Interviewer: Let's start with the molecules. The target is a DUF3717 domain-containing protein from Burkholderiaceae, and the binder is a nanobody.
Target sequence: MPSDTYSISELEIAINYWRERFPSRGDELALCPEASALATLYASMIVHAQQTFSFQEQNGRVRAALDAAYEVLQR
Starting nanobody: QVQLQESGGGLVQPGGSLRLSCAASGFTTPIIEWRWYRQAPGEEREFVAFIIVSTGRTNYADSVKGRFTISRDNGKNTLYLQMNSLKPEDTAVYFCVADDYSGEESWGQGTQVTVSS

A model of the two together, with the target as the first chain:
Amino acid sequence: MPSDTYSISELEIAINYWRERFPSRGDELALCPEASALATLYASMIVHAQQTFSFQEQNGRVRAALDAAYEVLQR
Amino acid sequence: QVQLQESGGGLVQPGGSLRLSCAASGFTTPIIEWRWYRQAPGEEREFVAFIIVSTGRTNYADSVKGRFTISRDNGKNTLYLQMNSLKPEDTAVYFCVADDYSGEESWGQGTQVTVSS
Repeated sequence: MPSDTYSISELEIAINYWRERFPSRGDELALCPEASALATLYASMIVHAQQTFSFQEQNGRVRAALDAAYEVLQR
Repeated sequence: QVQLQESGGGLVQPGGSLRLSCAASGFTTPIIEWRWYRQAPGEEREFVAFIIVSTGRTNYADSVKGRFTISRDNGKNTLYLQMNSLKPEDTAVYFCVADDYSGEESWGQGTQVTVSS
């Protein structure tokens, strides 16, 4: 039973996982869909000074990206 | 054109069981998460369950834990909801929902479940 609460640090780690898995190349500066979804959440947390978030309250793109990253990283 | 089609709803007595199915067609990118929602008359839509495709991780609303099981068919783009020990408060229209890799969220038209003696 993984914890439902994630920290902003755990989110940063997941963003970096996806960035390393699909690095920008040549003229393509856009983040992959997974990194992009997580980065949007991260930006919102910074703006609102949030330190944690609920996994189940996120949209499916965020949940899938986090879950896949941490299956590999073993949270 | 993306379509989600629910089936398997119906009238059942309290304590009974139903199995809902949802068939997906027309998706151009893989589905990454499936969900069930439900809506009773005069109420807001309520989350029921989700399943994450890549990991198989599931989650349930507290009101259905231990009674409902979400699952999917790996090869057929089909989602299921096994509903056991049904109660009158489970009466609702049940909606299949899918998020795909492009970020598009799709909703079915719903299937009616009525639990009444």
How does the nanobody sit?

Designer: All three of its binding loops face a helical surface of the target. In CDR1, Ile32 packs against the target's Arg61 and Ala64, while Glu33 rests on Gly60 and forms a salt bridge with Arg63. Arg35 lies near that same Arg63, like charge beside like charge. In CDR2, Phe50 packs on Phe55, Gln56 and Arg63, and Ile52 covers Phe55, Arg63, Ala64 and Asp67. Thr55 hydrogen-bonds to Asp67 and also packs on Glu71, Arg57 pairs with Asp67 and lies on Phe55, and Asn59 hydrogen-bonds to Gln56. In CDR3, Asp99 hydrogen-bonds to the backbone of Gly60, and Tyr101 packs on Pro33 and Glu34, with a hydrogen bond to Glu34. Numbering simply runs along each chain. Every structure and outcome here is computed; no experiment has tested any of it.

Interviewer: This design is the first reference, then. Is I52W/Y101W a gain-of-affinity variant?

Designer: Ile52 fills the patch around Phe55, Arg63, Ala64 and Asp67, and Tyr101 holds Pro33 and Glu34. The answer is no: affinity is predicted to fall sharply. The model offers no pose it trusts, so the new contacts can't be read. Two bulkier side chains may be too large for their places, but the pair doesn't show which one does the harm.

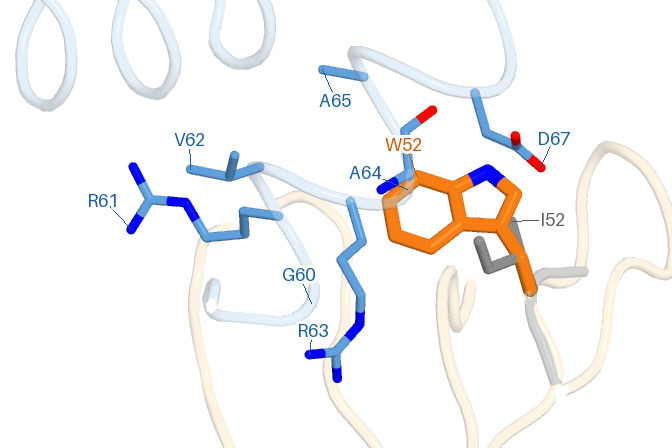
I52W modelled onto the reference's pose, with the old side chain gray, the new one orange and target residues including Arg63, Ala64 and Asp67 blue. Only one of the repeated predictions is pictured each time, with dashes for its possible hydrogen bonds; the text follows the consensus of the predictions, so the two can differ.

Interviewer: Quick check on E33R/R57H, against the same reference: gain, loss or wash?

Designer: Glu33 forms the salt bridge with the target's Arg63, and Arg57 the one with Asp67. This is a predicted loss, and a large one. Again no reliable pose emerges. Arginine at 33 would put positive charge near Arg63, and histidine is a weaker partner for Asp67, so both charge pairs probably suffer. Their shares can't be separated.

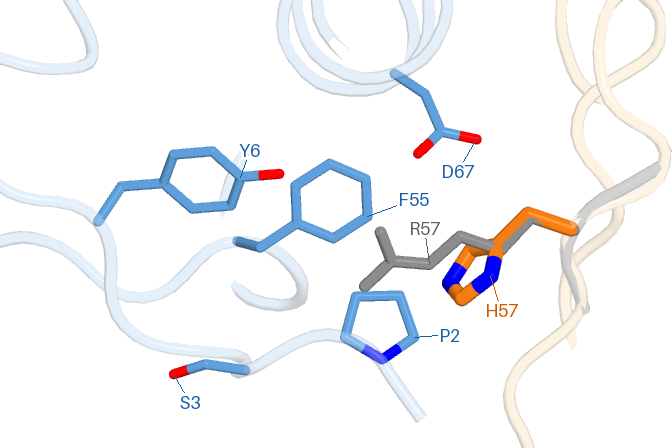
R57H modelled onto the reference's pose, near the target's Phe55 and Asp67.

Interviewer: Arg35 looks awkward beside another arginine. How does the R35Y variant compare with the reference in affinity?

Designer: Arg35's only noted relationship with the target is that closeness to Arg63. Even so, the variant is predicted to fall far short of the reference. Its pose is too uncertain to give new contacts, and the old ones don't explain the drop. Arg35 may matter for something other than direct contact.

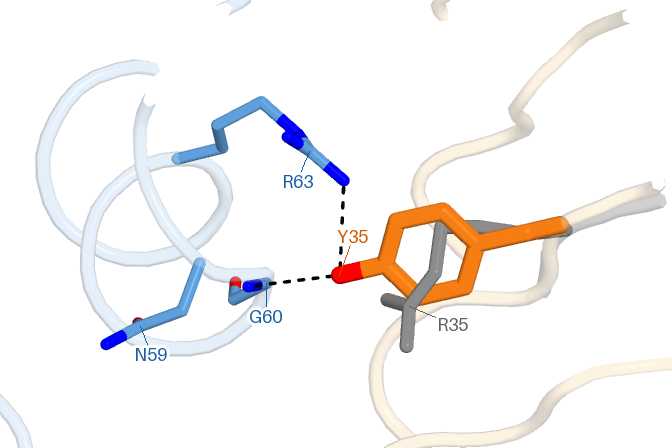
R35Y, with the target's Asn59, Gly60 and Arg63.

Interviewer: With R57W alone, does the binder become less sticky toward the target?

Designer: Arg57 packs on Phe55 and Asp67 and pairs with Asp67's charge. Yes, much less sticky, by prediction. The pose is unresolved here too. Tryptophan could still stack on Phe55, but it has no positive charge to offer Asp67, which is the likely problem.

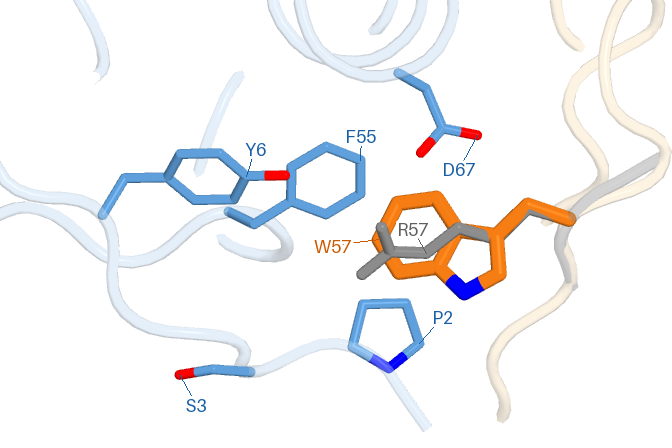
R57W modelled onto the reference's pose, near the target's Phe55 and Asp67.

Interviewer: Moving to CDR3, is D100S a gain-of-affinity substitution?

Designer: Asp100 makes no steady contact with the target. No gain here: predicted affinity is about unchanged, so the reference stays. In the variant, the backbone of Ser100 hydrogen-bonds to the target's Arg61, yet that brings no visible benefit. A side chain that wasn't engaged is probably cheap to replace.

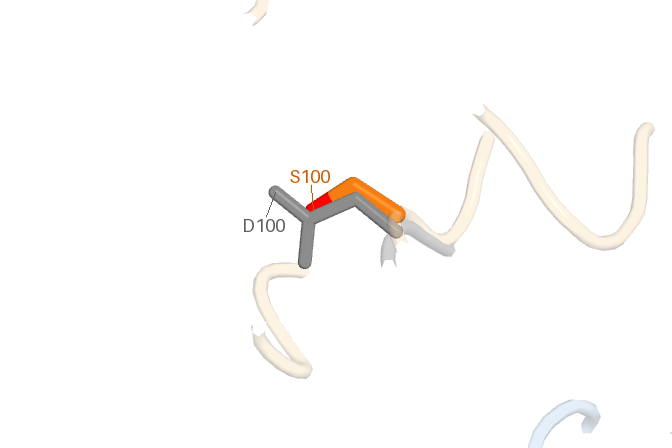
D100S, where no target residue is close enough to be drawn.

Interviewer: Back to CDR1 with E33Y: gain, loss or wash?

Designer: Glu33 sits on Gly60 and pairs with Arg63. Loss, and a large one in the predictions. No dependable pose comes with it. Tyrosine is bulkier and carries no negative charge, so the partnership with Arg63 is probably what goes missing.

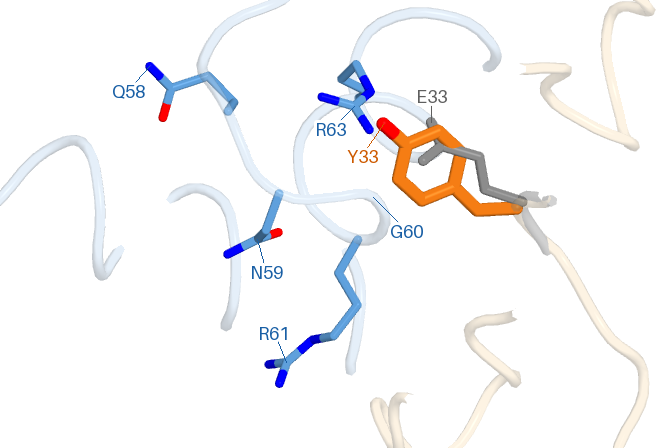
E33Y modelled onto the reference's pose, with target residues including Gly60, Arg61 and Arg63.

Interviewer: How does the R35Y/Y101W variant measure up against the reference?

Designer: Arg35 is the residue near Arg63, and Tyr101 the one packed on Pro33 and bonded to Glu34. The variant is predicted to bind less well than the reference, though the drop is smaller than for R35Y alone. Its contacts remain unclear, so they can't explain the difference, and Y101W can't be judged separately.

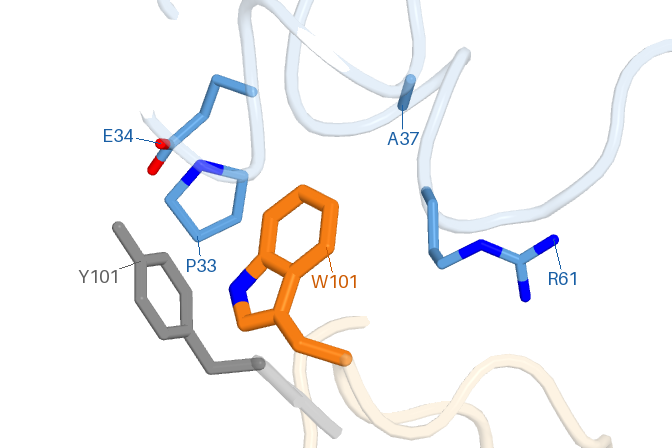
Y101W, with the target's Pro33, Glu34, Ala37 and Arg61.

Interviewer: And E33Q/R57Y: does that make the binder less sticky?

Designer: These are the two charged residues again, Glu33 facing Arg63 and Arg57 facing Asp67. Yes, far less sticky, according to the model, which finds no pose worth trusting. Glutamine and tyrosine are polar but neutral, so both salt bridges lose their charge. That probably hurts, though the two effects are mixed.

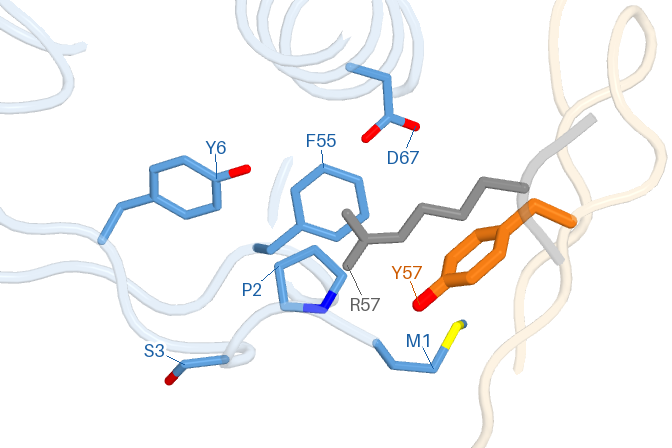
R57Y modelled onto the reference's pose, with target residues including Tyr6, Phe55 and Asp67.

Interviewer: Is I32V/S54R a gain-of-affinity variant?

Designer: Ile32 packs on Arg61 and Ala64, while Ser54 only grazes Ala68 and Glu71. Yes, predicted affinity improves, and this variant becomes the reference. Val32 keeps Ala64 but gives up Arg61, and Arg54 now packs on Ala68. Nearby, Asp99 packs on Arg61, and Tyr101 trades its bond with Glu34 for one to the backbone of Arg61. Arg54's longer side chain may help by covering more surface, but the two substitutions aren't separated.

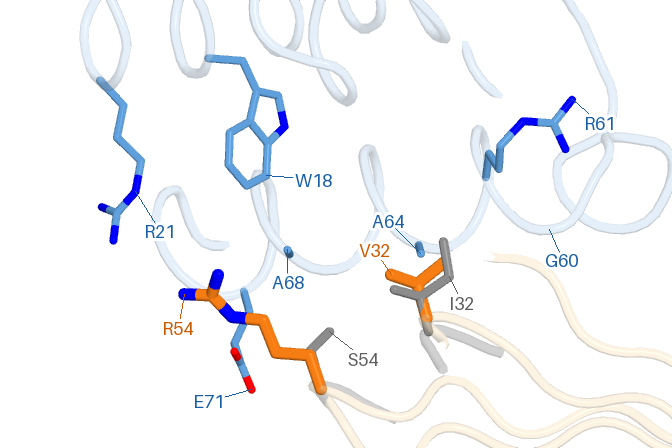
I32V/S54R, with target residues including Arg61, Ala64, Ala68 and Glu71.

Interviewer: Against that new reference, Y101M: gain, loss or wash?

Designer: Tyr101 now packs on Pro33, Glu34 and Arg61, and hydrogen-bonds to the backbone of Arg61 and Ala65. Loss, by prediction. Met101 keeps only the packing on Pro33, and Asp99 no longer packs on Arg61. Methionine is greasy enough for the proline but can't replace tyrosine's hydrogen bonds, a likely reason for the drop.

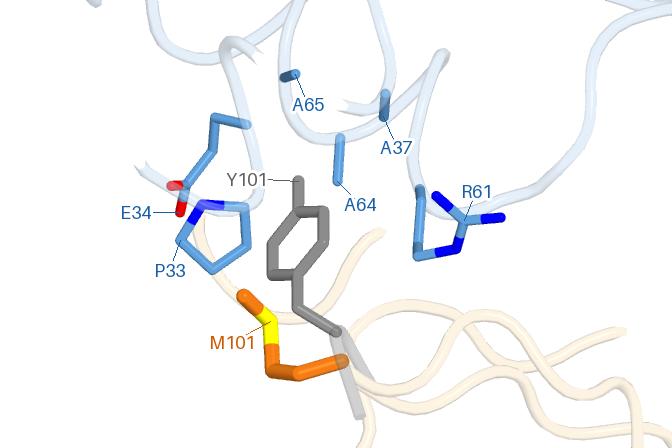
Y101M, with target residues including Pro33, Glu34 and Arg61.

Interviewer: Next door is S102D. How does that variant's affinity compare with the reference's?

Designer: Ser102 has no steady contact with the target. The variant is predicted to fall far short. Asp102 just brushes Arg61, while Asp99 and Tyr101 both stop packing on that arginine, and Tyr101 returns to bonding with Glu34. An acid near Arg61 sounds favorable, so charge alone doesn't explain this; the disturbed neighbors may.

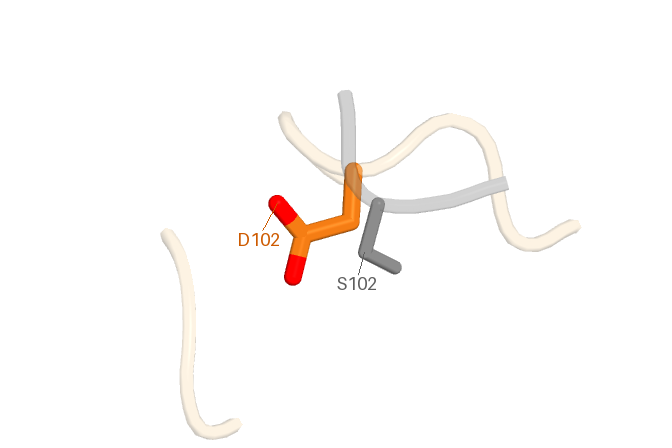
S102D, where no target residue is close enough to be drawn.

Interviewer: With D99G/D100Y, does the binder become less sticky?

Designer: Asp99 is well engaged: it hydrogen-bonds to the backbone of Gly60, packs there and on Arg61, and forms a salt bridge with Arg61. Asp100 merely skims Arg61. Yes, the prediction is much less sticky. No credible pose remains to show new contacts. Glycine has no side chain to pair with Arg61, a plausible cause, but Tyr100 could contribute as well.

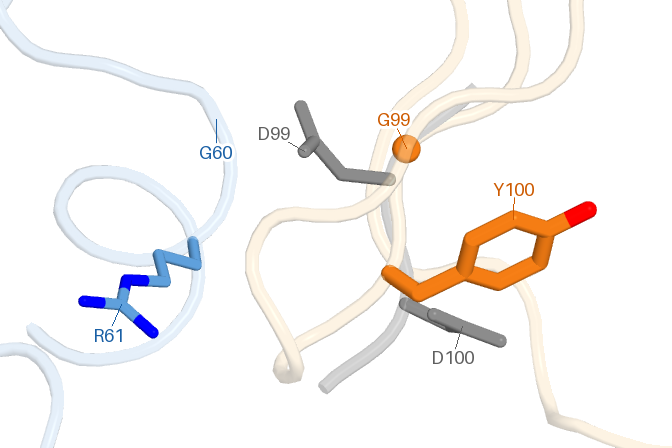
D99G/D100Y, with the target's Gly60 and Arg61.

Interviewer: Is E104L a gain-of-affinity substitution?

Designer: Glu104 touches Arg61 only lightly. No, it is predicted to reduce affinity. Leu104 makes no steady contact, Asp99 and Tyr101 lose their packing on Arg61, and Tyr101 bonds to Glu34 again. A bulky, greasy side chain probably doesn't suit a spot beside a charged arginine.

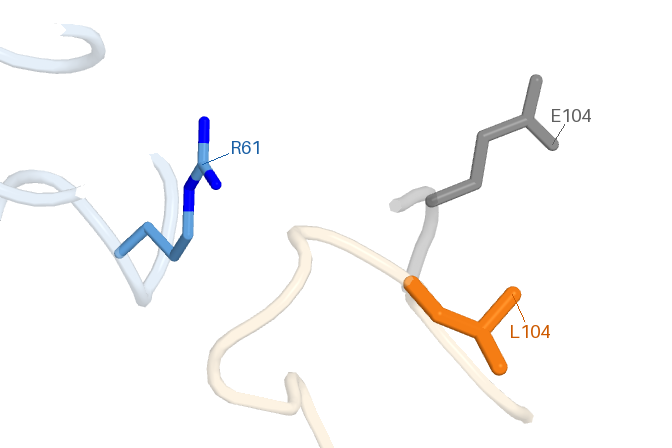
E104L, with the target's Arg61.

Interviewer: R35S/T55R, still against the I32V/S54R reference: gain, loss or wash?

Designer: Arg35 is near Arg63, and Thr55 packs on and hydrogen-bonds to Asp67. A large loss is predicted. Ser35 finds no steady contact. Arg55 does form a salt bridge with Asp67, but Asn59 stops packing on Gln56, and Asp99 and Tyr101 lose contacts with Arg61. So one added charge pair doesn't rescue the variant, and the blame can't be divided between the two substitutions.

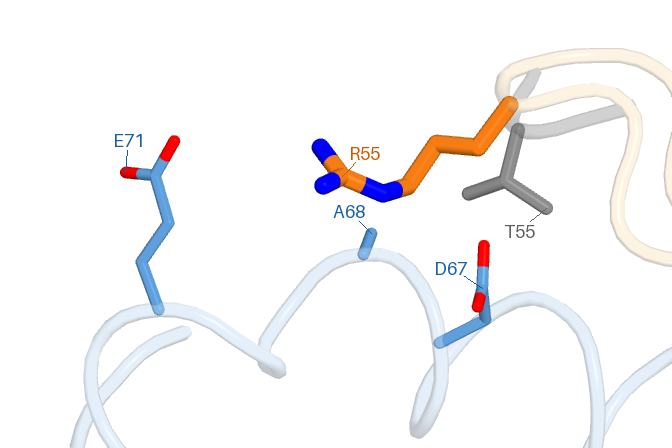
T55R, with the target's Asp67, Ala68 and Glu71.

Interviewer: Position 104 again, now E104G. How does it compare with the reference?

Designer: The old residue is the same Glu104, lightly touching Arg61. This variant is predicted to outperform the reference, and takes its place. Gly104 still just touches Arg61, and the backbone of Gly103 loses a hydrogen bond to that residue. The contacts therefore don't account for the gain. Perhaps this spot simply favors having no side chain.

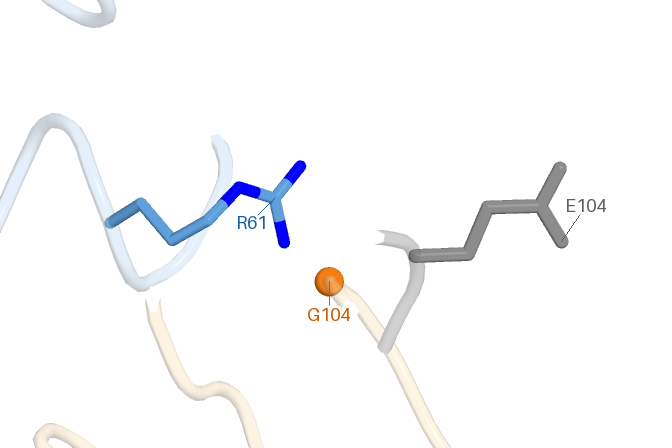
E104G, with the target's Arg61.

Interviewer: With G103N added to that, does the binder become less sticky?

Designer: Gly103 has no steady contact with the target in the current reference. No, it is predicted to become stickier, and the variant is the new reference. Asn103 makes no steady contact either, so nothing at the interface explains the improvement. An effect on the loop itself is possible, but unproven.

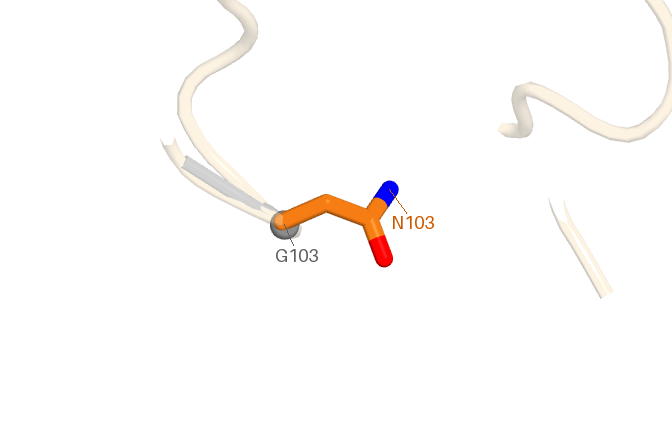
G103N, where no target residue is close enough to be drawn.

Interviewer: Where does that leave the design?

Designer: The best design overall carries I32V/S54R/G103N/E104G and is predicted to bind far better than the starting one.
Final nanobody: QVQLQESGGGLVQPGGSLRLSCAASGFTTPIVEWRWYRQAPGEEREFVAFIIVRTGRTNYADSVKGRFTISRDNGKNTLYLQMNSLKPEDTAVYFCVADDYSNGESWGQGTQVTVSS

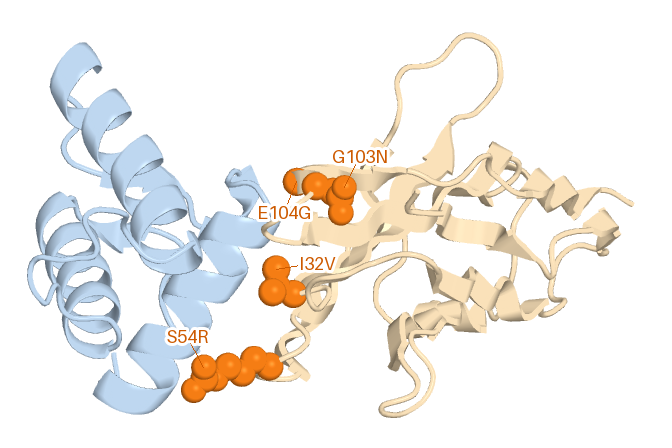
The whole final complex, with the target pale blue, the binder pale orange and the side chains that differ from the start shown as orange spheres.

Interviewer: What does this target want from a binder?

Designer: Matching charges, above all. The predictions favor an acid at 33 to meet the target's Arg63: tyrosine alone costs a lot, and arginine and glutamine fail in company with changes at 57. They favor arginine at 57 for Asp67, where tryptophan alone is costly, and histidine and tyrosine fare badly alongside changes at 33. Asp99, which meets Arg61 and Gly60, looks worth keeping, though it was replaced only together with Asp100.

Tyrosine suits 101, where it can both pack and hydrogen-bond. Methionine is worse, and tryptophan appears only in losing pairs. Keep Arg35 too: tyrosine alone is harmful and serine loses in a pair, for reasons the contacts don't reveal.

Ile52 and Thr55 fit their surroundings, and the bulkier replacements lost, but only in combinations. Valine at 32 with arginine at 54 is favored as a pair.

Near the end of CDR3, avoid aspartate at 102 and leucine at 104. Glycine at 104 and then asparagine at 103 are favored, even without new contacts. So protect the charge pairs and Tyr101 first, and treat the quieter loop positions as places where small changes can matter.